# Minibinder variants against a Sandarakinorhabdus DUF1465 family protein

A methionine lies among the leucines and threonines of a largely nonpolar helical face on the target, a DUF1465 family protein from Sandarakinorhabdus, with arginines lining one side. A 66-residue minibinder of two helices is modelled against this face. All structures and binding outcomes here are computer predictions, and none has been measured.

Target sequence: MAESSSSTVAGDPALHGPGGADAQGNVASGGVGNANLGSVNRDSRAAVSGGRTRRRSAPLRSHLDALYHDTIAVSEAARRWFDGPGRLWREELPPQPSLAAAMEALGVTTRLLSVMNWLLRPAHDGDVAVVGPIDCPLPPALPADHPLLATEGGPIALASRQLLDRAHQLAGDFGEPT

Starting binder: DPSAKLRGAYSYNQALQPFLERPQESNDDDDEEAIKEVLEEADSYADDIWDILIELIKEAEEDFER

Computed backbone of the complex, before any changes:
Amino acid sequence: MAESSSSTVAGDPALHGPGGADAQGNVASGGVGNANLGSVNRDSRAAVSGGRTRRRSAPLRSHLDALYHDTIAVSEAARRWFDGPGRLWREELPPQPSLAAAMEALGVTTRLLSVMNWLLRPAHDGDVAVVGPIDCPLPPALPADHPLLATEGGPIALASRQLLDRAHQLAGDFGEPT
Amino acid sequence: DPSAKLRGAYSYNQALQPFLERPQESNDDDDEEAIKEVLEEADSYADDIWDILIELIKEAEEDFER
Repeated sequence: MAESSSSTVAGDPALHGPGGADAQGNVASGGVGNANLGSVNRDSRAAVSGGRTRRRSAPLRSHLDALYHDTIAVSEAARRWFDGPGRLWREELPPQPSLAAAMEALGVTTRLLSVMNWLLRPAHDGDVAVVGPIDCPLPPALPADHPLLATEGGPIALASRQLLDRAHQLAGDFGEPT
Repeated sequence: DPSAKLRGAYSYNQALQPFLERPQESNDDDDEEAIKEVLEEADSYADDIWDILIELIKEAEEDFER
């Protein structure tokens, strides 16, 4: 049964860089000297680190942070397009291509949520050396003639797939030994 | 529960893959109505996932403020 699809949070992101300070939470204070003192403990470690506290885990944290920011950026771009012009574009397609586009749009949202949920697990917080598996399976490749690929939604869909692939790579490279 | 929603969406998407791979037939009114129903359900799943994703991102960014 279809629910009302009137999204209320359309097009919030006018973000250039991943992790831009649009959230207002990180105004001039830069995450220092204000309410997030738990982060200060983590920042103290980073500040001491002139670089070398644990070389193996530093690459993992850097990869996780990059994936986090990239996933937010792709999520904002995906919401802007799929919940706006992309819906209108799809509604003008014949039924089969329209369905193919809708199913990939569902895949995009599913992959983005899976990656964000995986990134935000408590076990992945802080100075972590290993990560757990991600439950979202890799999708089959899009056919080269997929209707979405001729639109702005194409690069967004491909980016969502690349983000998931990056998460799987990290889970494989930095996972618990079996 | 985001994990349950995700598993449902993946199962639904996988169940529909053979339907999407069916050769497109000329002018088929019954297929068009069936596709329309599937479209509405796919949109409903996607809207639910969007709501969860947006809330999760907002909460993650708010934690940076605290």

The binder's first helix runs past target Met103, Thr110 and Leu113, while its second stretches from target Pro95 to Tyr68. Mutations are always in the binder, and the partners they contact belong to the target. Each variant is compared with its parent, the best design up to that point.

1. Asp43Leu + Asp47Asn + Glu65Lys. Asp43 forms a salt bridge with target Arg90, Asp47 bridges to Arg87 while lying near the like-charged Asp83, and Glu65 has no steady partner. The variant scores far below the parent and is discarded. It has no reliable pose from which to read contacts. Removing both acids beside the arginines may be costly, but no single mutation can be blamed.

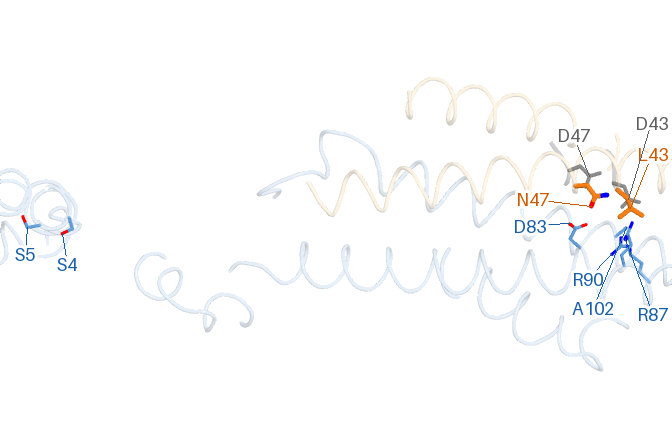
Asp43Leu and Asp47Asn near target Asp83, Arg87 and Arg90, with old side chains gray, new ones orange and target residues blue. Here and below, any dashes link polar atoms that lie close in one sampled model; only those that persist from model to model count as bonds in the text.

2. Leu39Lys + Asp43Lys. Leu39 rests against target Ser98 and Leu99, and Asp43 pairs with Arg90. Predicted binding is about unchanged, so the parent stays. Lys39 keeps both contacts and hydrogen-bonds to Ser98, while Lys43 only grazes Arg87. The Arg90 bridge appears dispensable here, and lysine's long stem can probably stand in for leucine.

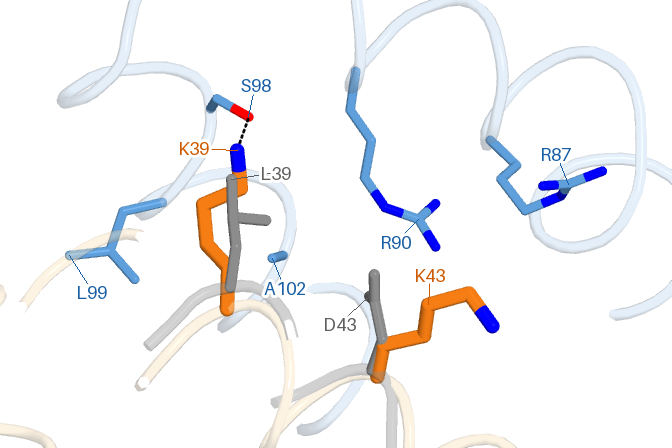
Leu39Lys and Asp43Lys with target Arg87, Arg90, Ser98 and Leu99.

3. Ser3Thr + Tyr10Phe + Glu40Val. Ser3 brushes target Asn117, Tyr10 lies against Thr110, Cys136 and Pro137, and Glu40 makes no lasting contact. This variant scores level with the parent and is not kept. Thr3 still brushes Asn117, and neither Phe10 nor Val40 holds a partner, suggesting that the tyrosine's contacts contribute little.

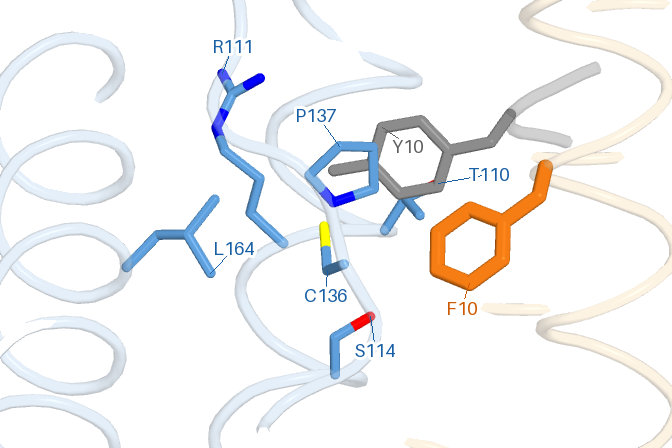
Tyr10Phe with target Thr110, Cys136 and Pro137.

4. Glu40Asp + Glu65Arg + Arg66His. None of the original residues touches the target consistently. The prediction hardly moves, and the parent is retained. The replacements also find no steady partners, which probably explains why even a charge reversal is tolerated.

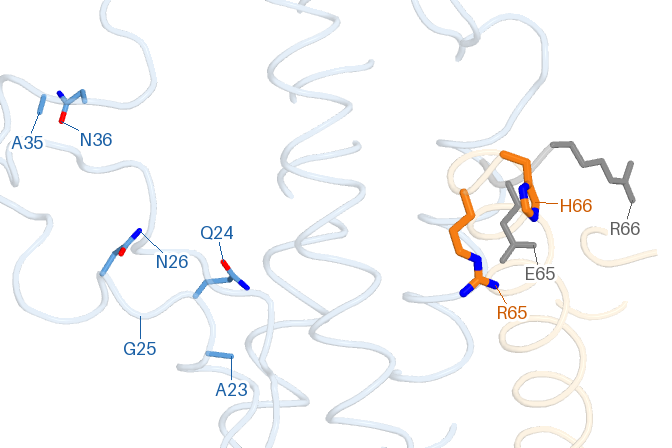
Glu65Arg and Arg66His with target Gln24, Gly25, Asn26 and Asn36.

5. Ala9Leu + Asn13Gly. Ala9 lightly touches target Leu106 and Thr110, while Asn13 packs against Met103 and hydrogen-bonds to its backbone. The pair is predicted to bind far worse and is dropped. Leu9 gains no firmer contact, and Gly13 loses the hydrogen bond and most of the packing. Glycine may also destabilize the first helix, although its effect is not isolated.

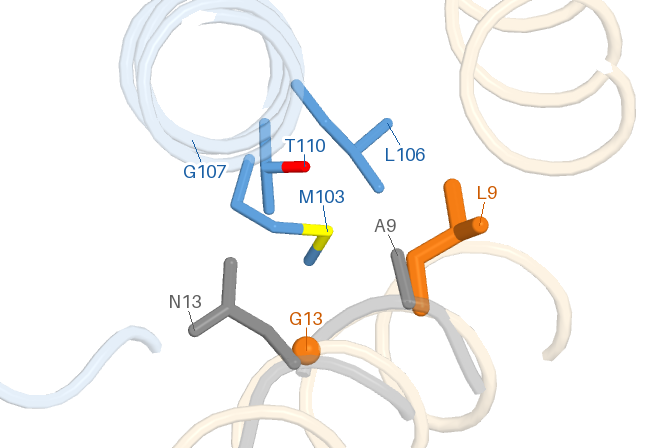
Ala9Leu and Asn13Gly with target Met103, Leu106 and Thr110.

6. Asp47Glu + Leu53Glu + Glu65Lys. Asp47 sits by target Arg87 and Asp83, Leu53 contacts Leu112, Leu113 and Met116, and Glu65 is free. The result matches the parent, which stays. Glu47 and Lys65 have no steady partners. Glu53 gives up Met116 but keeps the leucines and hydrogen-bonds to Ser75, which may offset the cost of placing an acid among nonpolar residues.

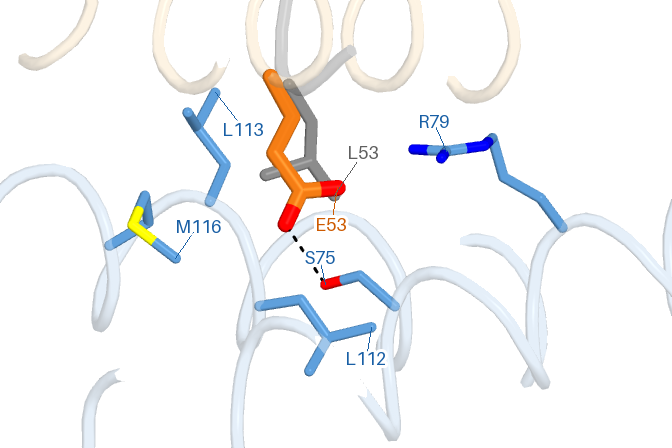
Leu53Glu with target Ser75, Leu112, Leu113 and Met116.

7. Leu16Met + Leu39Arg + Arg66Tyr. Leu16 leans on target Met103, Leu39 on Ser98 and Leu99, and Arg66 has no regular contact. With predicted binding much the same, nothing is carried forward. Met16 preserves the packing and Tyr66 stays unengaged. Arg39 loses Leu99 but hydrogen-bonds to Ser98, as lysine does, so this position seems to accept long polar side chains.

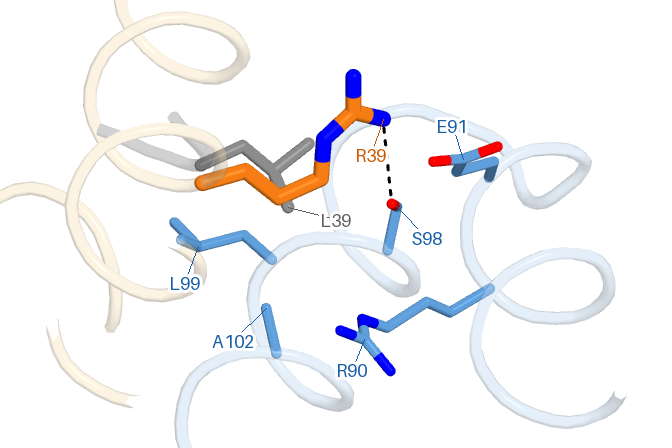
Leu39Arg with target Ser98, Leu99 and Ala102.

8. Gln24Thr + Glu32Leu + Leu56Ile. Gln24 meets target Gln96, Glu32 meets Pro95, and Leu56 covers Met116 and Leu120. The variant scores below the parent and is set aside. Leu32 retains Pro95, but Thr24 scarcely reaches Gln96 and Ile56 only skims Leu120, which binder Ala60 also loses. Both replacements branch close to the backbone and may lack the necessary reach.

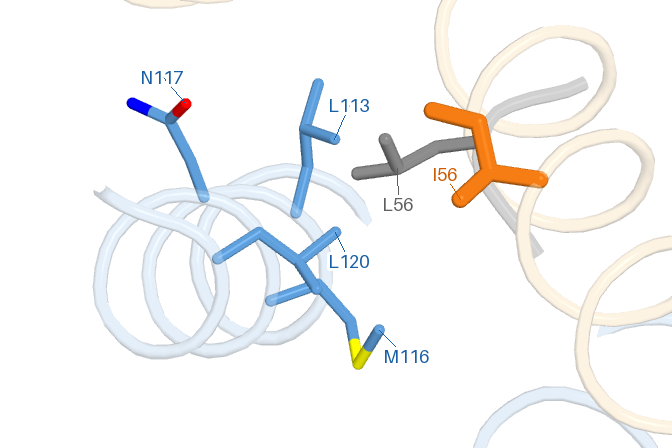
Leu56Ile with target Met116, Asn117 and Leu120.

9. Ile49Thr + Ile54Phe. Ile49 packs against target Thr109 and Leu113, and Ile54 against Arg79. This combination is predicted to bind better and becomes the parent. Thr49 keeps the same partners, while Phe54 spreads across Ser75, Glu76 and Arg79. The pose shifts, moving binder Leu6 onto Leu120 and letting binder Tyr10 hydrogen-bond to Asp135. The ring's broader coverage is a plausible source of the gain, though neither mutation is tested alone.

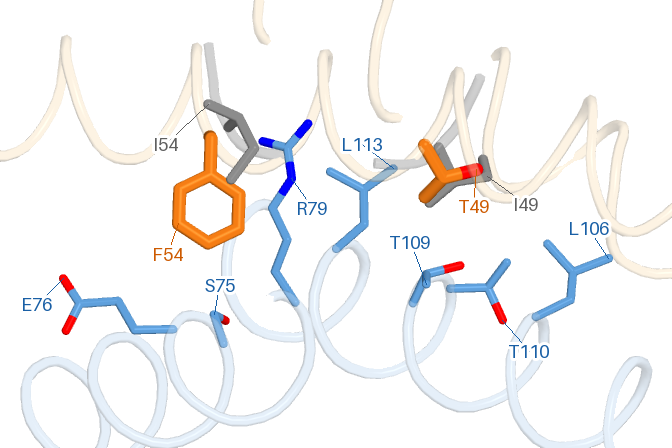
Ile49Thr and Ile54Phe with target Ser75, Glu76, Arg79, Thr109 and Leu113.

10. Ala9Asn + Glu40Asp + Ala42Thr. Ala9 now grazes target Leu113 and Asn117, Glu40 is unengaged, and Ala42 is only just in reach of Ala102, Met103 and Leu106. The variant scores above the parent and replaces it. Asn9 hydrogen-bonds to Thr110, Thr42 packs where alanine fell short, and Asp40 remains free. The pose shifts again: binder Pro2 and Ser3 engage Asn117, Leu6 returns to Thr110, and Tyr10 leaves Asp135. Since Glu40Asp was part of neutral variant 4, the gain probably comes from position 9, position 42 or both.

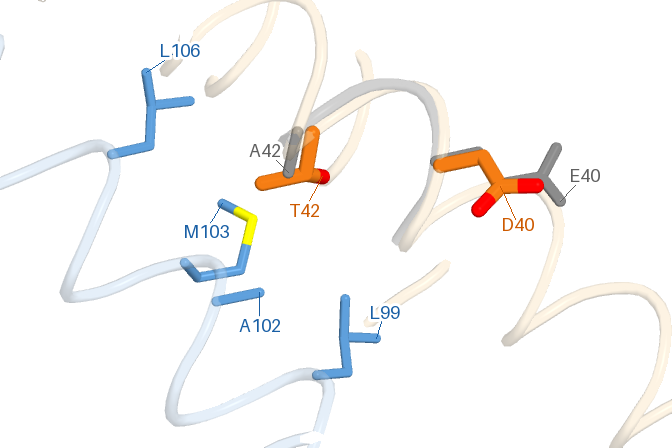
Ala42Thr and Glu40Asp with target Ala102, Met103 and Leu106.

11. Gln24Arg + Ile57Arg + Glu62Pro. Gln24 contacts target Gln96, Ile57 lies on Ile72 and Met116, and Glu62 has no stable partner. No clear change is predicted, and the parent stands. Arg24 keeps Gln96 and Pro62 stays free. Arg57 retains Ile72 and trades Met116 for a salt bridge with Glu76, apparently an even exchange.

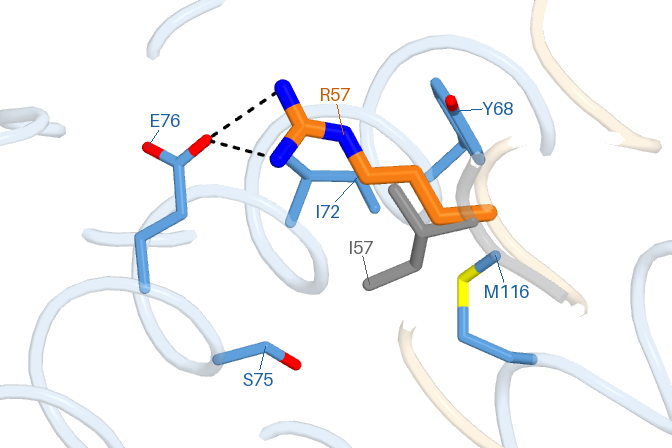
Ile57Arg with target Ile72, Glu76 and Met116.

12. Asn9Arg + Ile52Thr + Leu53Phe. Asn9 hydrogen-bonds to target Thr110, Ile52 touches Leu113, and Leu53 sits among Leu112, Leu113 and Met116. Binding is predicted to be worse, and the mutations are dropped. Arg9 touches Thr110 without the hydrogen bond, Thr52 keeps Leu113, and Phe53 adds Ser75. Elsewhere, binder Trp50 loses Phe82, and the bridges from binder Asp47 to Arg87 and Asp51 to Arg79 break. The bulky ring may disturb the second helix's seating, though the missing hydrogen bond could also matter.

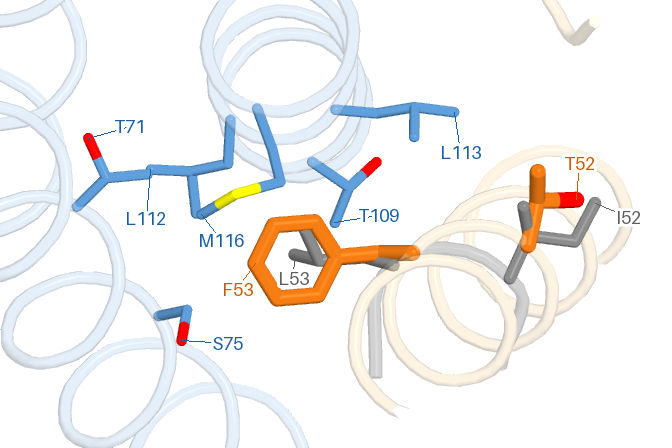
Leu53Phe and Ile52Thr with target Ser75, Leu112, Leu113 and Met116.

13. Asp43Ala + Asp63Ile. Asp43 bridges to target Arg90, whereas Asp63 has no persistent contact. The variant scores on a par with the parent and is not adopted. Ala43 is almost clear of Arg90 and Ile63 reaches Leu120, while binder Trp50 loses Leu112 and Glu61 loses its hydrogen bond to Tyr68. These changes may cancel, or each may be minor.

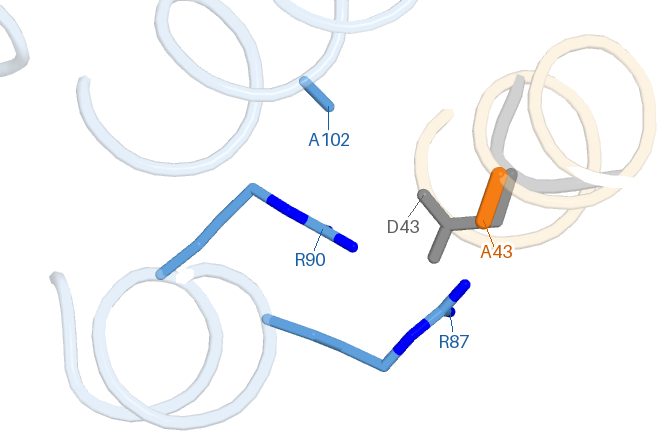
Asp43Ala with target Arg87, Arg90 and Ala102.

14. Leu20Phe + Trp50Tyr. Leu20 rests on target Leu99, and Trp50 nestles among Ala78, Arg79, Phe82, Thr109 and Leu112. Predicted binding is far worse, leaving the parent in place. Phe20 adds Met103. Tyr50 hydrogen-bonds to the Ala78 backbone but loses Phe82 and Leu112, and the start of the first helix lets go of Asn117 and Thr110. Tyrosine may underfill the tryptophan's pocket, or the larger residue at 20 may displace the first helix.

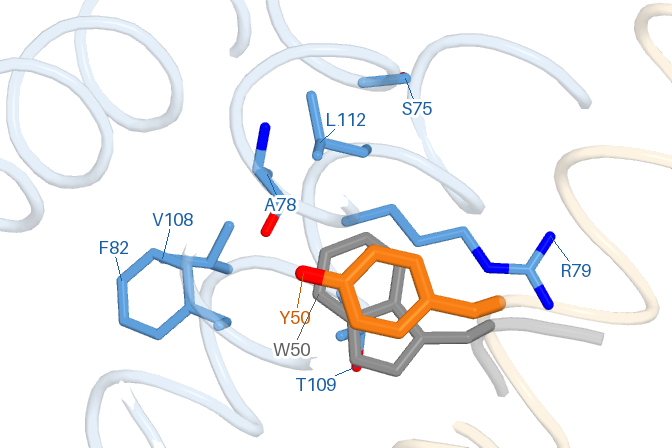
Trp50Tyr with target Ala78, Arg79, Phe82, Thr109 and Leu112.

15. Gln17Leu + Pro23Val. Neither Gln17, in the first helix, nor Pro23, in the following loop, steadily contacts the target. The variant falls far below the parent and is discarded. Leu17 finds Leu106 and Val23 finds Leu99, but binder Pro2 and Ser3 lose Asn117 and Leu6 loses Thr110. New nonpolar contacts, perhaps helped by a loop freed of its proline, may draw the first helix into a less favorable position.

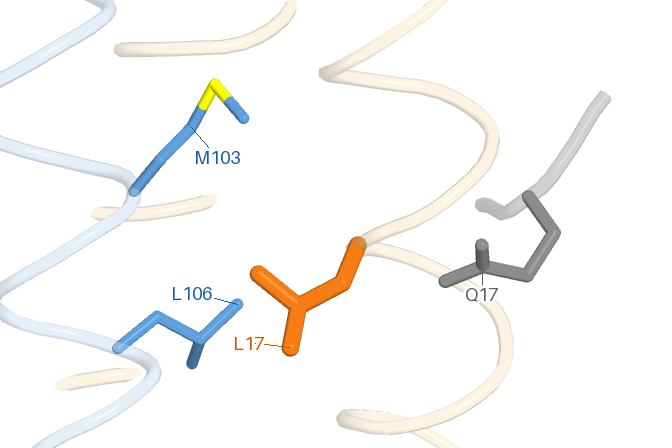
Gln17Leu with target Met103 and Leu106, the old binder overlaid on the new pose.

16. Leu6Ala + Leu20Glu + Thr42Leu. Leu6 packs against target Thr110, Leu113 and Ser114, Leu20 against Leu99, and Thr42 against Ala102, Met103 and Leu106. The variant is predicted to bind far worse and is not kept. Ala6 and Glu20 have no steady partners, Leu42 loses Leu106, and the hydrogen bonds from binder Ser3 and Asn9 disappear. Removing leucines at both ends of the first helix likely loosens it, and Leu42 may be too large for its space.

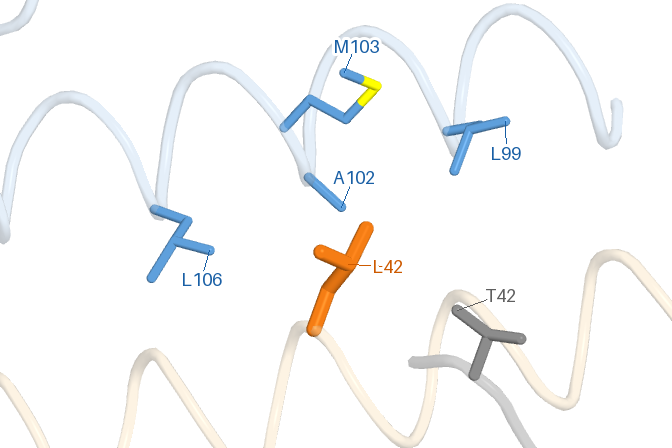
Thr42Leu with target Ala102, Met103 and Leu106, the old binder overlaid on the new pose.

17. Leu56Arg + Ile57Val. Leu56 contacts target Met116, Asn117 and Leu120, and Ile57 contacts Ile72 and Met116. This pair scores below the parent, which is retained. Arg56 hydrogen-bonds to Asn117 and keeps Leu120, and Val57 keeps Ile72, but neither holds Met116. As in variant 8, poorer nonpolar coverage from position 56 is a likely contributor.

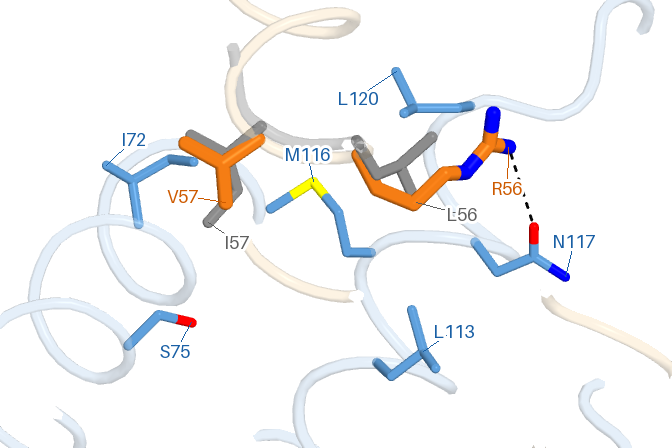
Leu56Arg and Ile57Val with target Ile72, Met116, Asn117 and Leu120.

18. Gln24Arg + Asp43Ala. Gln24 lies against target Gln96, and Asp43 pairs with Arg90. Predicted binding stays essentially the same, as does the parent. Arg24 maintains its contact and Ala43 hardly touches Arg90, again suggesting that this salt bridge adds little.

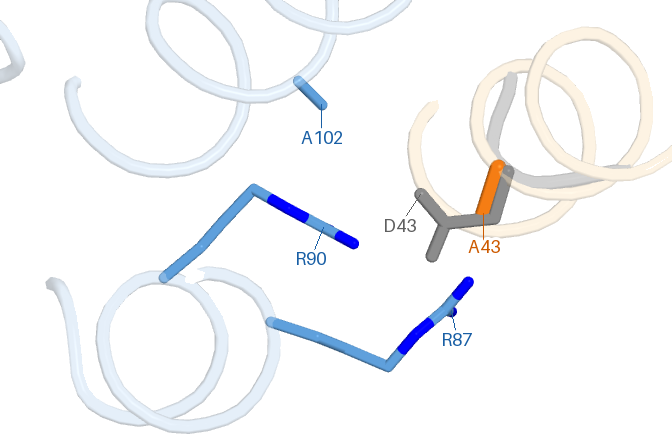
Asp43Ala beside target Arg87 and Arg90.

The best design overall is variant 10, which carries Ala9Asn + Glu40Asp + Ala42Thr + Ile49Thr + Ile54Phe. It scores far above the starting binder, and its interface is predicted with confidence.

Final binder: DPSAKLRGNYSYNQALQPFLERPQESNDDDDEEAIKEVLDETDSYADDTWDILFELIKEAEEDFER

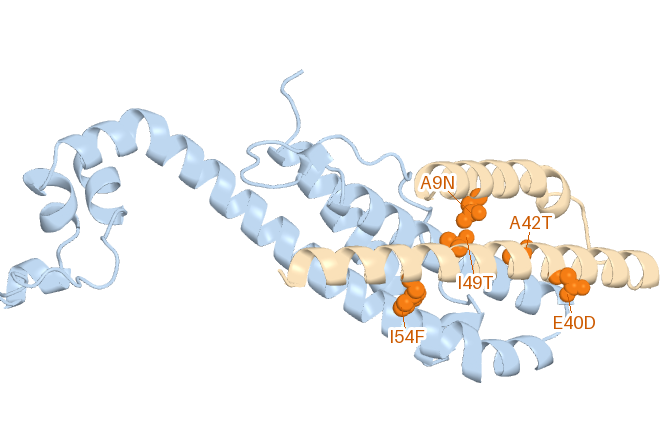
The final complex, with the target pale blue, the binder pale orange and side chains that differ from the start shown as orange spheres.

The predictions favor a binder that covers the target's nonpolar strip from Leu99 to Leu120 with closely fitted side chains. On the second helix, this means tryptophan at 50 in the pocket by target Phe82 and Leu112, phenylalanine at 54 across Ser75, Glu76 and Arg79, and leucine at 56 over Met116 and Leu120. Modestly sized threonines suit positions 42 and 49. On the first helix, they favor leucines at 6 and 20, with asparagine at 9 hydrogen-bonding to target Thr110. These preferences are inferred from mutations made in groups.

Binder positions 39 and 57 accept long basic residues that find a polar partner, position 43 does not need its salt bridge, and positions 40, 62, 65 and 66 tolerate varied chemistry. The predictions argue against glycine at 13, added bulk at 42 or 53, a smaller ring at 50, and removing the acids at 43 and 47 together. They also disfavor new nonpolar contacts around positions 17 to 23 that come at the expense of the first helix's hold on target Thr110 and Asn117.